# Editing a minibinder against a Leuconostoc carnosum hydrolase

The target was a cell surface hydrolase from Leuconostoc carnosum. Its binding site lay along an exposed β-strand and extended over neighbouring strands and a nearby helix.

Target sequence: MYYQMNHGSNDKLPKLEKQVNLAGHFDGIIGLDDKVNRNYFLKTGAPRYQNDSFRDLYQHRNNYPKKQVDILNIYGNLDDGTNSDGRVSNVSSRSLKYILQDRYHSYREIEIHGAMGQ

Starting 80-residue binder: SLPPPPGTVLISALVTIDGGPPVILRKVMPLREFKSAIAAKEREDKARNPDRPVTLESMGRFAMGVADDIIAELKREARQ

Computed backbone of the complex, before any changes:
Amino acid sequence: MYYQMNHGSNDKLPKLEKQVNLAGHFDGIIGLDDKVNRNYFLKTGAPRYQNDSFRDLYQHRNNYPKKQVDILNIYGNLDDGTNSDGRVSNVSSRSLKYILQDRYHSYREIEIHGAMGQ
Amino acid sequence: SLPPPPGTVLISALVTIDGGPPVILRKVMPLREFKSAIAAKEREDKARNPDRPVTLESMGRFAMGVADDIIAELKREARQ
Repeated sequence: MYYQMNHGSNDKLPKLEKQVNLAGHFDGIIGLDDKVNRNYFLKTGAPRYQNDSFRDLYQHRNNYPKKQVDILNIYGNLDDGTNSDGRVSNVSSRSLKYILQDRYHSYREIEIHGAMGQ
Repeated sequence: SLPPPPGTVLISALVTIDGGPPVILRKVMPLREFKSAIAAKEREDKARNPDRPVTLESMGRFAMGVADDIIAELKREARQ
């Protein structure tokens, strides 16, 4: 899984890059953060509960190449009431959209329903 | 509303159409169809570039290409 490009200067980055995330966890994982199972999005689009990883990514969002990356954010939902793939909540994966605000060039999500390994 | 059935994918994209306000386009499709479309992208790439190795990065690019095709179709439908 790759969820962040760590580049120094924006003038050295490709003009349009592709970033595909698979089950990215941008606001915790089940078993390490008790609030992950109870999390939800506020009207602003922000997650209600924000862990240290989320805050660090948000704080440094301007290091993300402005309007140079097309994002495909892929995550699973077991459809068992947890809104998770069993390890990563959908809120944690989808928090990337809020973290980056308008820094991405394009943003799209794919939610896979049922078993991720099919 | 009800979640899509197991064995499906929900594709969502935030797009701008003809200078209008941003809109969210959504499509539900069978997972097997999504995987088949990715495999088709891989076959096309192999035909043009037979010596190029298949990597996790290249599979991600094929998945993005499938998403792009779907979004383009959804944009055409939205203009009708």

All structures and binding outcomes here were computed, and none was measured.

At the start, the binder's first strand formed backbone hydrogen bonds with target Tyr107, Glu109, Glu111 and His113. Binder Val9 and Phe34 rested against target Ile110. From the binder's second helix, Met64 reached target Lys18, Asp70, Ile71, Leu72 and Arg108, while Asp68 made a salt bridge with that arginine. Each design was made from the current lead, the best so far.

1. Valine 9 to tyrosine, leucine 10 to aspartate and alanine 63 to proline sent computed binding sharply down. Binder Val9 had lain against target Ile110 and Ile112, Leu10 had paired with the backbone of target Glu111, and Ala63 had grazed target Leu72. No reliable complex emerged. Either a disturbed strand or a proline within the second helix could have been responsible.

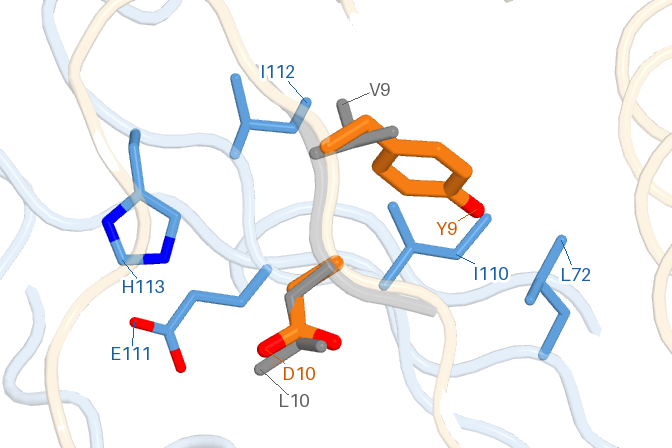
Valine 9 to tyrosine and leucine 10 to aspartate are overlaid near target Ile110, Glu111 and Ile112, with old side chains gray, new ones orange and target residues blue. In every panel, a dashed line is a polar contact in that particular model; some don't hold up in repeat predictions, and the text doesn't count them.

2. Alanine 13 to leucine and isoleucine 71 to valine were predicted to impair binding severely. Both binder residues had bordered target Arg108, Ala13 lightly from the strand and Ile71 more closely from the second helix. The design could not be placed with confidence, so crowding by leucine remained a conjecture.

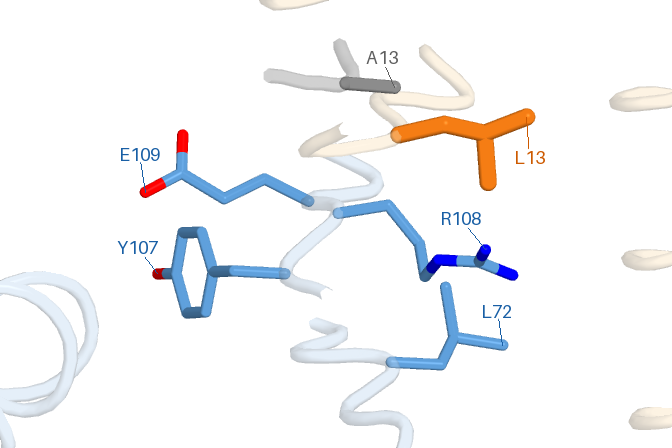
Alanine 13 to leucine is overlaid near target Tyr107 and Arg108.

3. With serine 12 to threonine and leucine 14 to phenylalanine, computed binding went up, and this design became the current lead. Both strand positions kept their backbone hydrogen bonds, and the new ring settled against target Lys97, Tyr107 and Glu109. Covering the tyrosine and the hydrocarbon stems of its charged neighbours plausibly helped, though threonine, which favors strands, may have contributed.

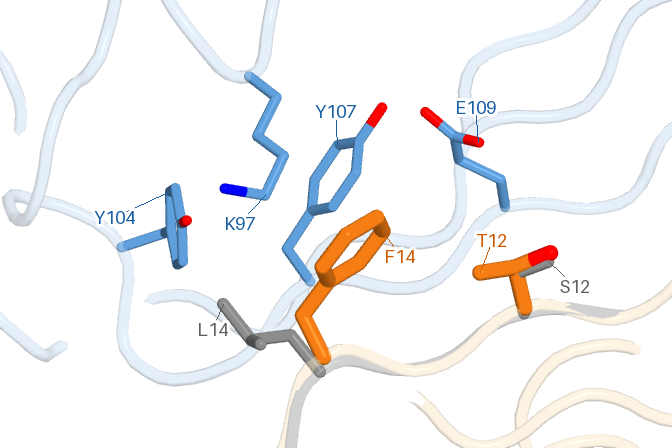
Serine 12 to threonine and leucine 14 to phenylalanine appear with target Lys97, Tyr107 and Glu109.

4. Proline 3 to alanine, phenylalanine 14 to isoleucine and glycine 60 to aspartate were predicted to be damaging. Binder Ile14 kept the backbone bond and still met target Lys97, but no longer covered Tyr107 or Glu109. Binder Asp60 pressed against target Val20, binder Met64 lost target Ile71 and Arg108, and the loop at position 3 lost a faint contact with target His113.

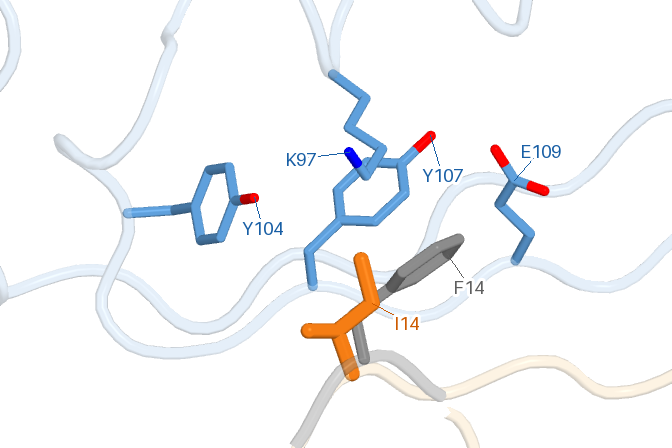
Phenylalanine 14 to isoleucine appears with target Lys97, Tyr107 and Glu109.

5. Glycine 60 to aspartate alone drove computed binding far down. This second-helix position again went from skimming target Val20 to pressing on it, and binder Met64 lost the same partners. A carboxylate probably sat poorly against a nonpolar valine. The contacts did not explain why the previous combination fared less badly.

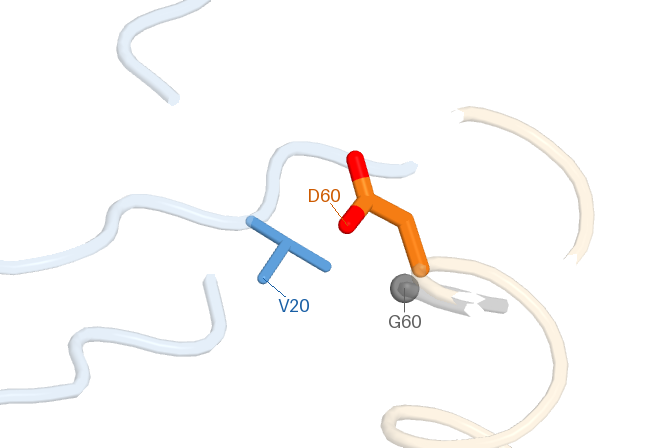
Glycine 60 to aspartate appears beside target Val20.

6. Proline 6 to arginine, phenylalanine 14 to tryptophan and aspartate 68 to tyrosine were predicted to be very damaging, leaving no dependable bound model. The edits altered a loop near target His113, enlarged the ring beside target Tyr107 and removed the charge paired with target Arg108. Their effects could not be separated.

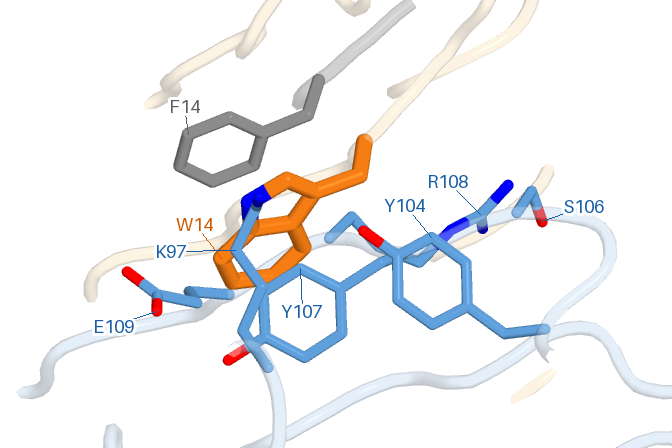
Phenylalanine 14 to tryptophan is overlaid near target Lys97 and Tyr107.

7. Threonine 12 to serine, phenylalanine 14 to leucine and glycine 60 to alanine lowered computed binding greatly. This restored the starting strand, giving up the ring against target Tyr107, and added a methyl group near target Val20. Either change may have mattered, but the binder's placement was too uncertain to tell.

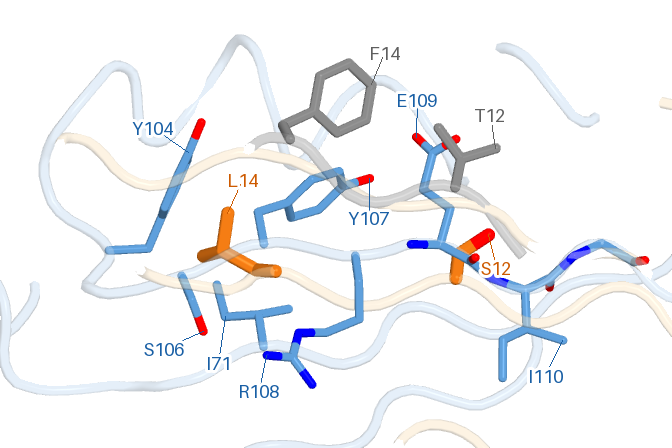
Threonine 12 to serine and phenylalanine 14 to leucine are overlaid near target Tyr107 and Glu109.

8. Glycine 7 to methionine with phenylalanine 14 to isoleucine was predicted to impair binding heavily, and no convincing complex formed. Binder Gly7 had bonded to the backbone of target His113. Losing glycine's flexibility there may have compounded the loss of the aromatic ring further along the strand.

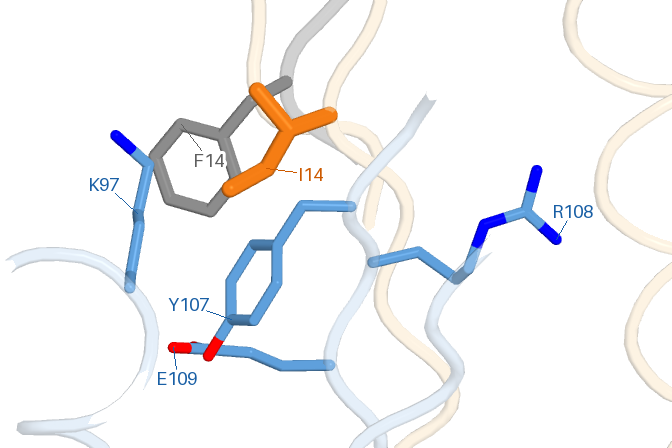
Phenylalanine 14 to isoleucine is overlaid near target Lys97, Tyr107 and Glu109.

9. Arginine 61 to tyrosine was predicted to improve binding and was carried forward. The arginine, in the second helix, had no lasting partner, whereas tyrosine lay against target Lys18. An uncharged side chain probably suited the lysine better than another positive charge. The gain came even though binder Leu31 lost target Ile112 and binder Met64 lost target Arg108.

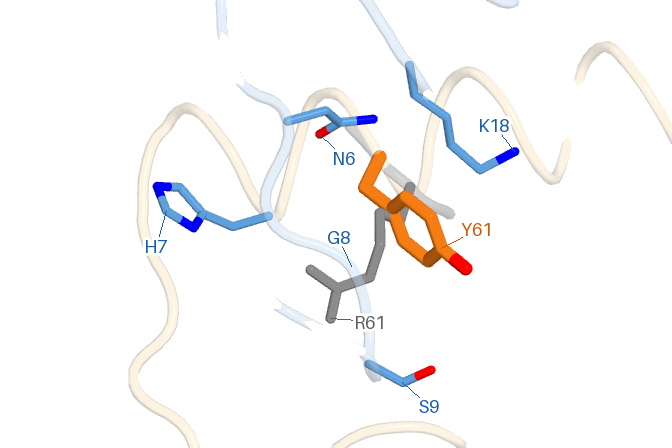
Arginine 61 to tyrosine appears beside target Lys18.

10. Proline 22 to glutamate and valine 54 to isoleucine left computed binding about level, so the current lead stood. Both were loop positions without a steady partner. Binder Glu22 now just reached target Lys97, while binder Ile54 stayed out of the interface.

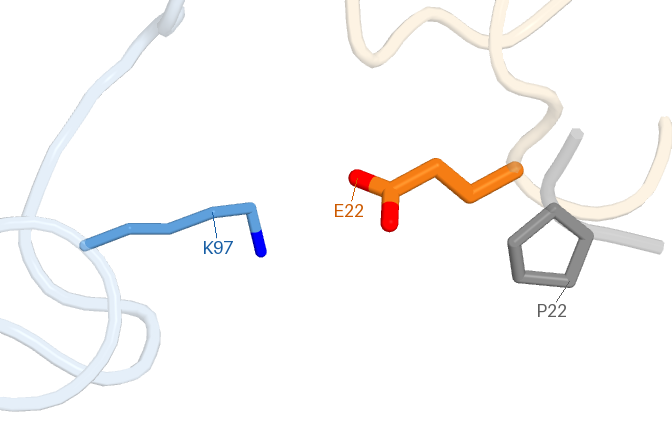
Proline 22 to glutamate appears near target Lys97.

11. After proline 3 to tyrosine and isoleucine 71 to glutamine, computed binding fell steeply. Binder Pro3 had only brushed target Asp79, but binder Ile71 had leaned on target Arg108. A polar replacement may have weakened that nonpolar support, though there was no trustworthy complex to show it.

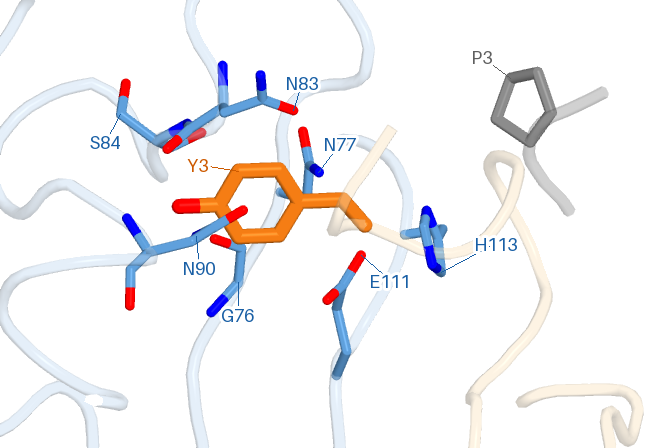
Proline 3 to tyrosine is overlaid near target Glu111 and His113.

12. Alanine 63 to isoleucine was predicted to be highly damaging. The larger helix residue still only grazed target Leu72, and now also Ile74. Elsewhere, binder Tyr61 lost target Lys18 and binder Met64 lost target Asp70, while binder Glu57 gained target Met5. The branched side chain seemed to shift the helix while contributing little itself.

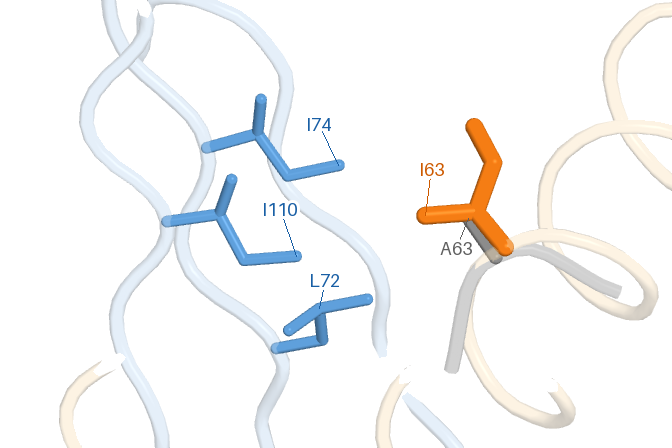
Alanine 63 to isoleucine appears with target Leu72, Ile74 and Ile110.

13. Threonine 16 to proline, proline 22 to glutamate and alanine 67 to histidine were predicted to be advantageous, and all entered the current lead. Binder Glu22 now formed a salt bridge with target Lys97 and a hydrogen bond with Tyr104. Where alanine had scarcely reached, binder His67 fitted against target Arg108 and Ile110 and bonded to the Glu109 backbone. Binder Pro16 made no lasting contact but may have stiffened its loop. Binder Met64 replaced binder Ile71 against target Arg108, and binder Arg26 came near the like-charged target Arg94. No edit was isolated, and design 10 suggested that the glutamate depended on its context.

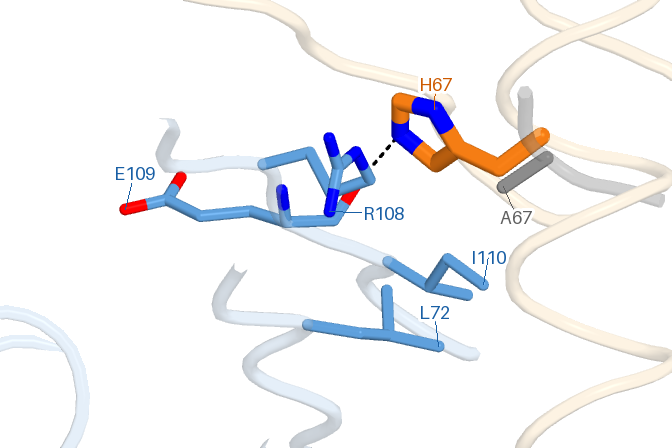
Alanine 67 to histidine appears with target Arg108, Glu109 and Ile110.

14. Glutamate 22 to arginine brought computed binding far down, with no reliable placement. The glutamate had engaged target Lys97 and Tyr104, so reversing its charge probably turned attraction to the lysine into repulsion.

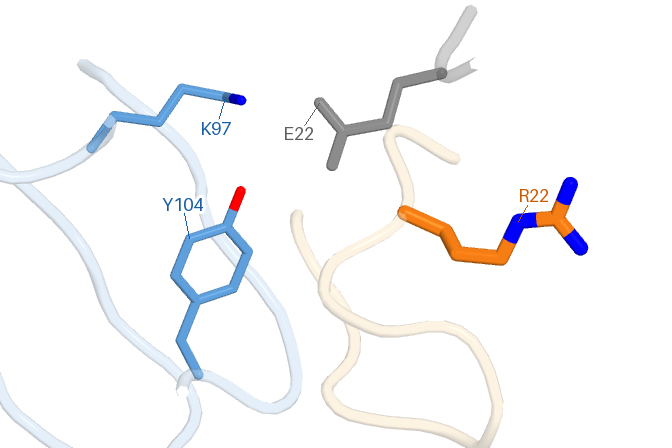
Glutamate 22 to arginine is overlaid near target Lys97 and Tyr104.

15. Alanine 63 to isoleucine, glycine 65 to alanine and lysine 75 to valine were predicted to impair binding greatly. Of these second-helix residues, only Ala63 had touched the target, lightly at Leu72. The new complex was uncertain, but design 12 made bulk at position 63 a likely contributor.

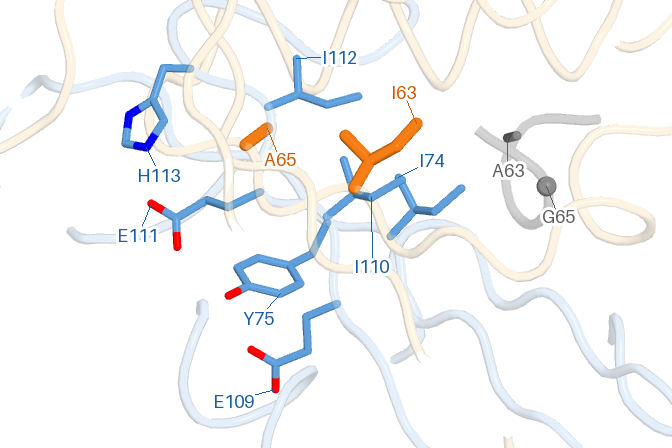
Alanine 63 to isoleucine and glycine 65 to alanine are overlaid near target Ile74 and Ile110.

16. Glycine 60 to aspartate, now on the newer lead, lowered computed binding. Glycine had skimmed target Val20 and Leu72, whereas aspartate sat against Val20, and binder Glu22 lost its hydrogen bond to target Tyr104. Charge again appeared ill-suited to this nonpolar patch.

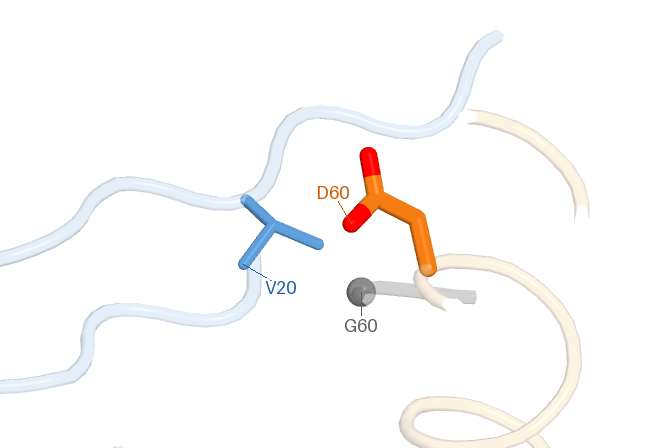
Glycine 60 to aspartate is shown with target Val20.

17. Glutamate 44 to alanine, glycine 60 to aspartate and alanine 63 to isoleucine were predicted to be damaging. Position 44, in the first helix, stayed clear of the target. Binder Asp60 and Ile63 made fuller contact with target Val20 and Leu72 respectively, but binder Tyr61 lost target Lys18. Filling these small positions apparently cost more than it gained.

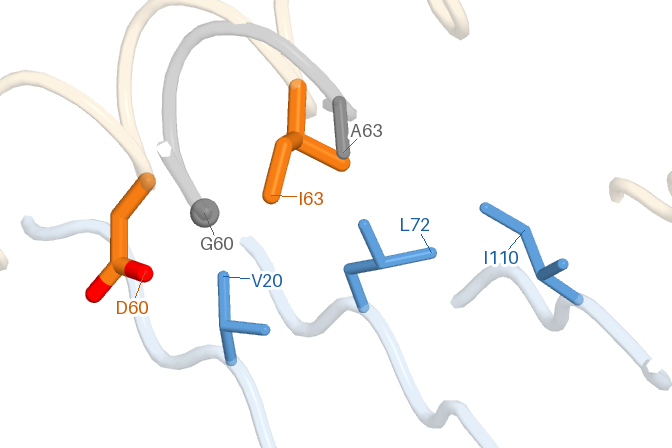
Glycine 60 to aspartate and alanine 63 to isoleucine appear with target Val20 and Leu72.

18. Glycine 7 to glutamine sent computed binding sharply down, and the bound arrangement became uncertain. Binder Gly7 by then only brushed target His113, too little to explain the loss. The start of the strand may have needed a backbone shape most accessible to glycine.

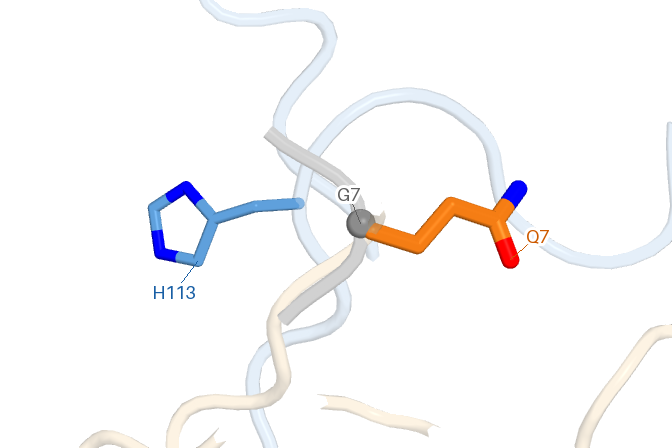
Glycine 7 to glutamine is overlaid near target His113.

19. Tyrosine 61 to leucine was predicted to be tolerated, with little change, and was not kept. Tyrosine had contacted target Lys18 and Val20, while leucine met Lys18 and Met5. Nonpolar surface against the lysine therefore seemed to matter more than an aromatic ring.

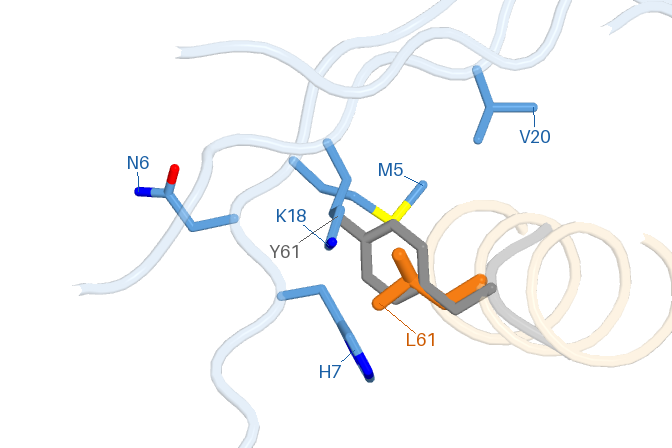
Tyrosine 61 to leucine appears with target Met5, Lys18 and Val20.

Design 13 was the best overall, with predicted binding far above the start. It carried Thr12, Phe14, Pro16, Glu22, Tyr61 and His67.

Final binder: SLPPPPGTVLITAFVPIDGGPEVILRKVMPLREFKSAIAAKEREDKARNPDRPVTLESMGYFAMGVHDDIIAELKREARQ

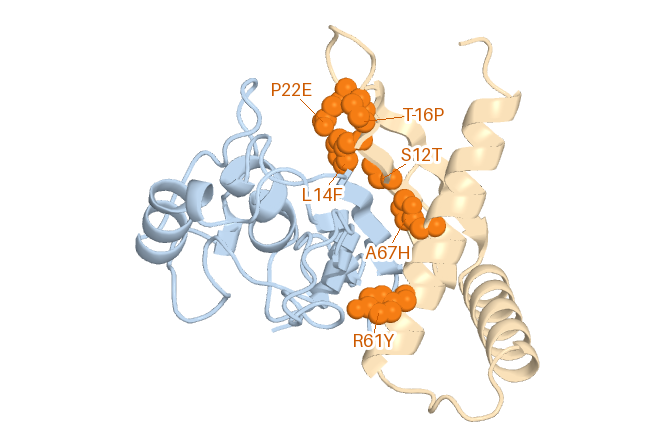
The final complex shows the target in pale blue, the binder in pale orange and side chains changed from the start as orange spheres.

The predictions favored a binder strand paired through positions 8, 10 and 12 with the backbone of target His113, Glu111 and Glu109, while nonpolar binder Val9 and Phe34 covered target Ile110. Near target Lys97, they favored phenylalanine at binder position 14 and an acidic residue at 22. Along the second helix, they favored an uncharged, largely nonpolar side chain at 61 against target Lys18, with binder Met64, His67 and Asp68 gathered around target Arg108. They argued against replacing binder Gly7, placing a positive charge at 22, setting aspartate at 60 against target Val20, or adding branched bulk at 63.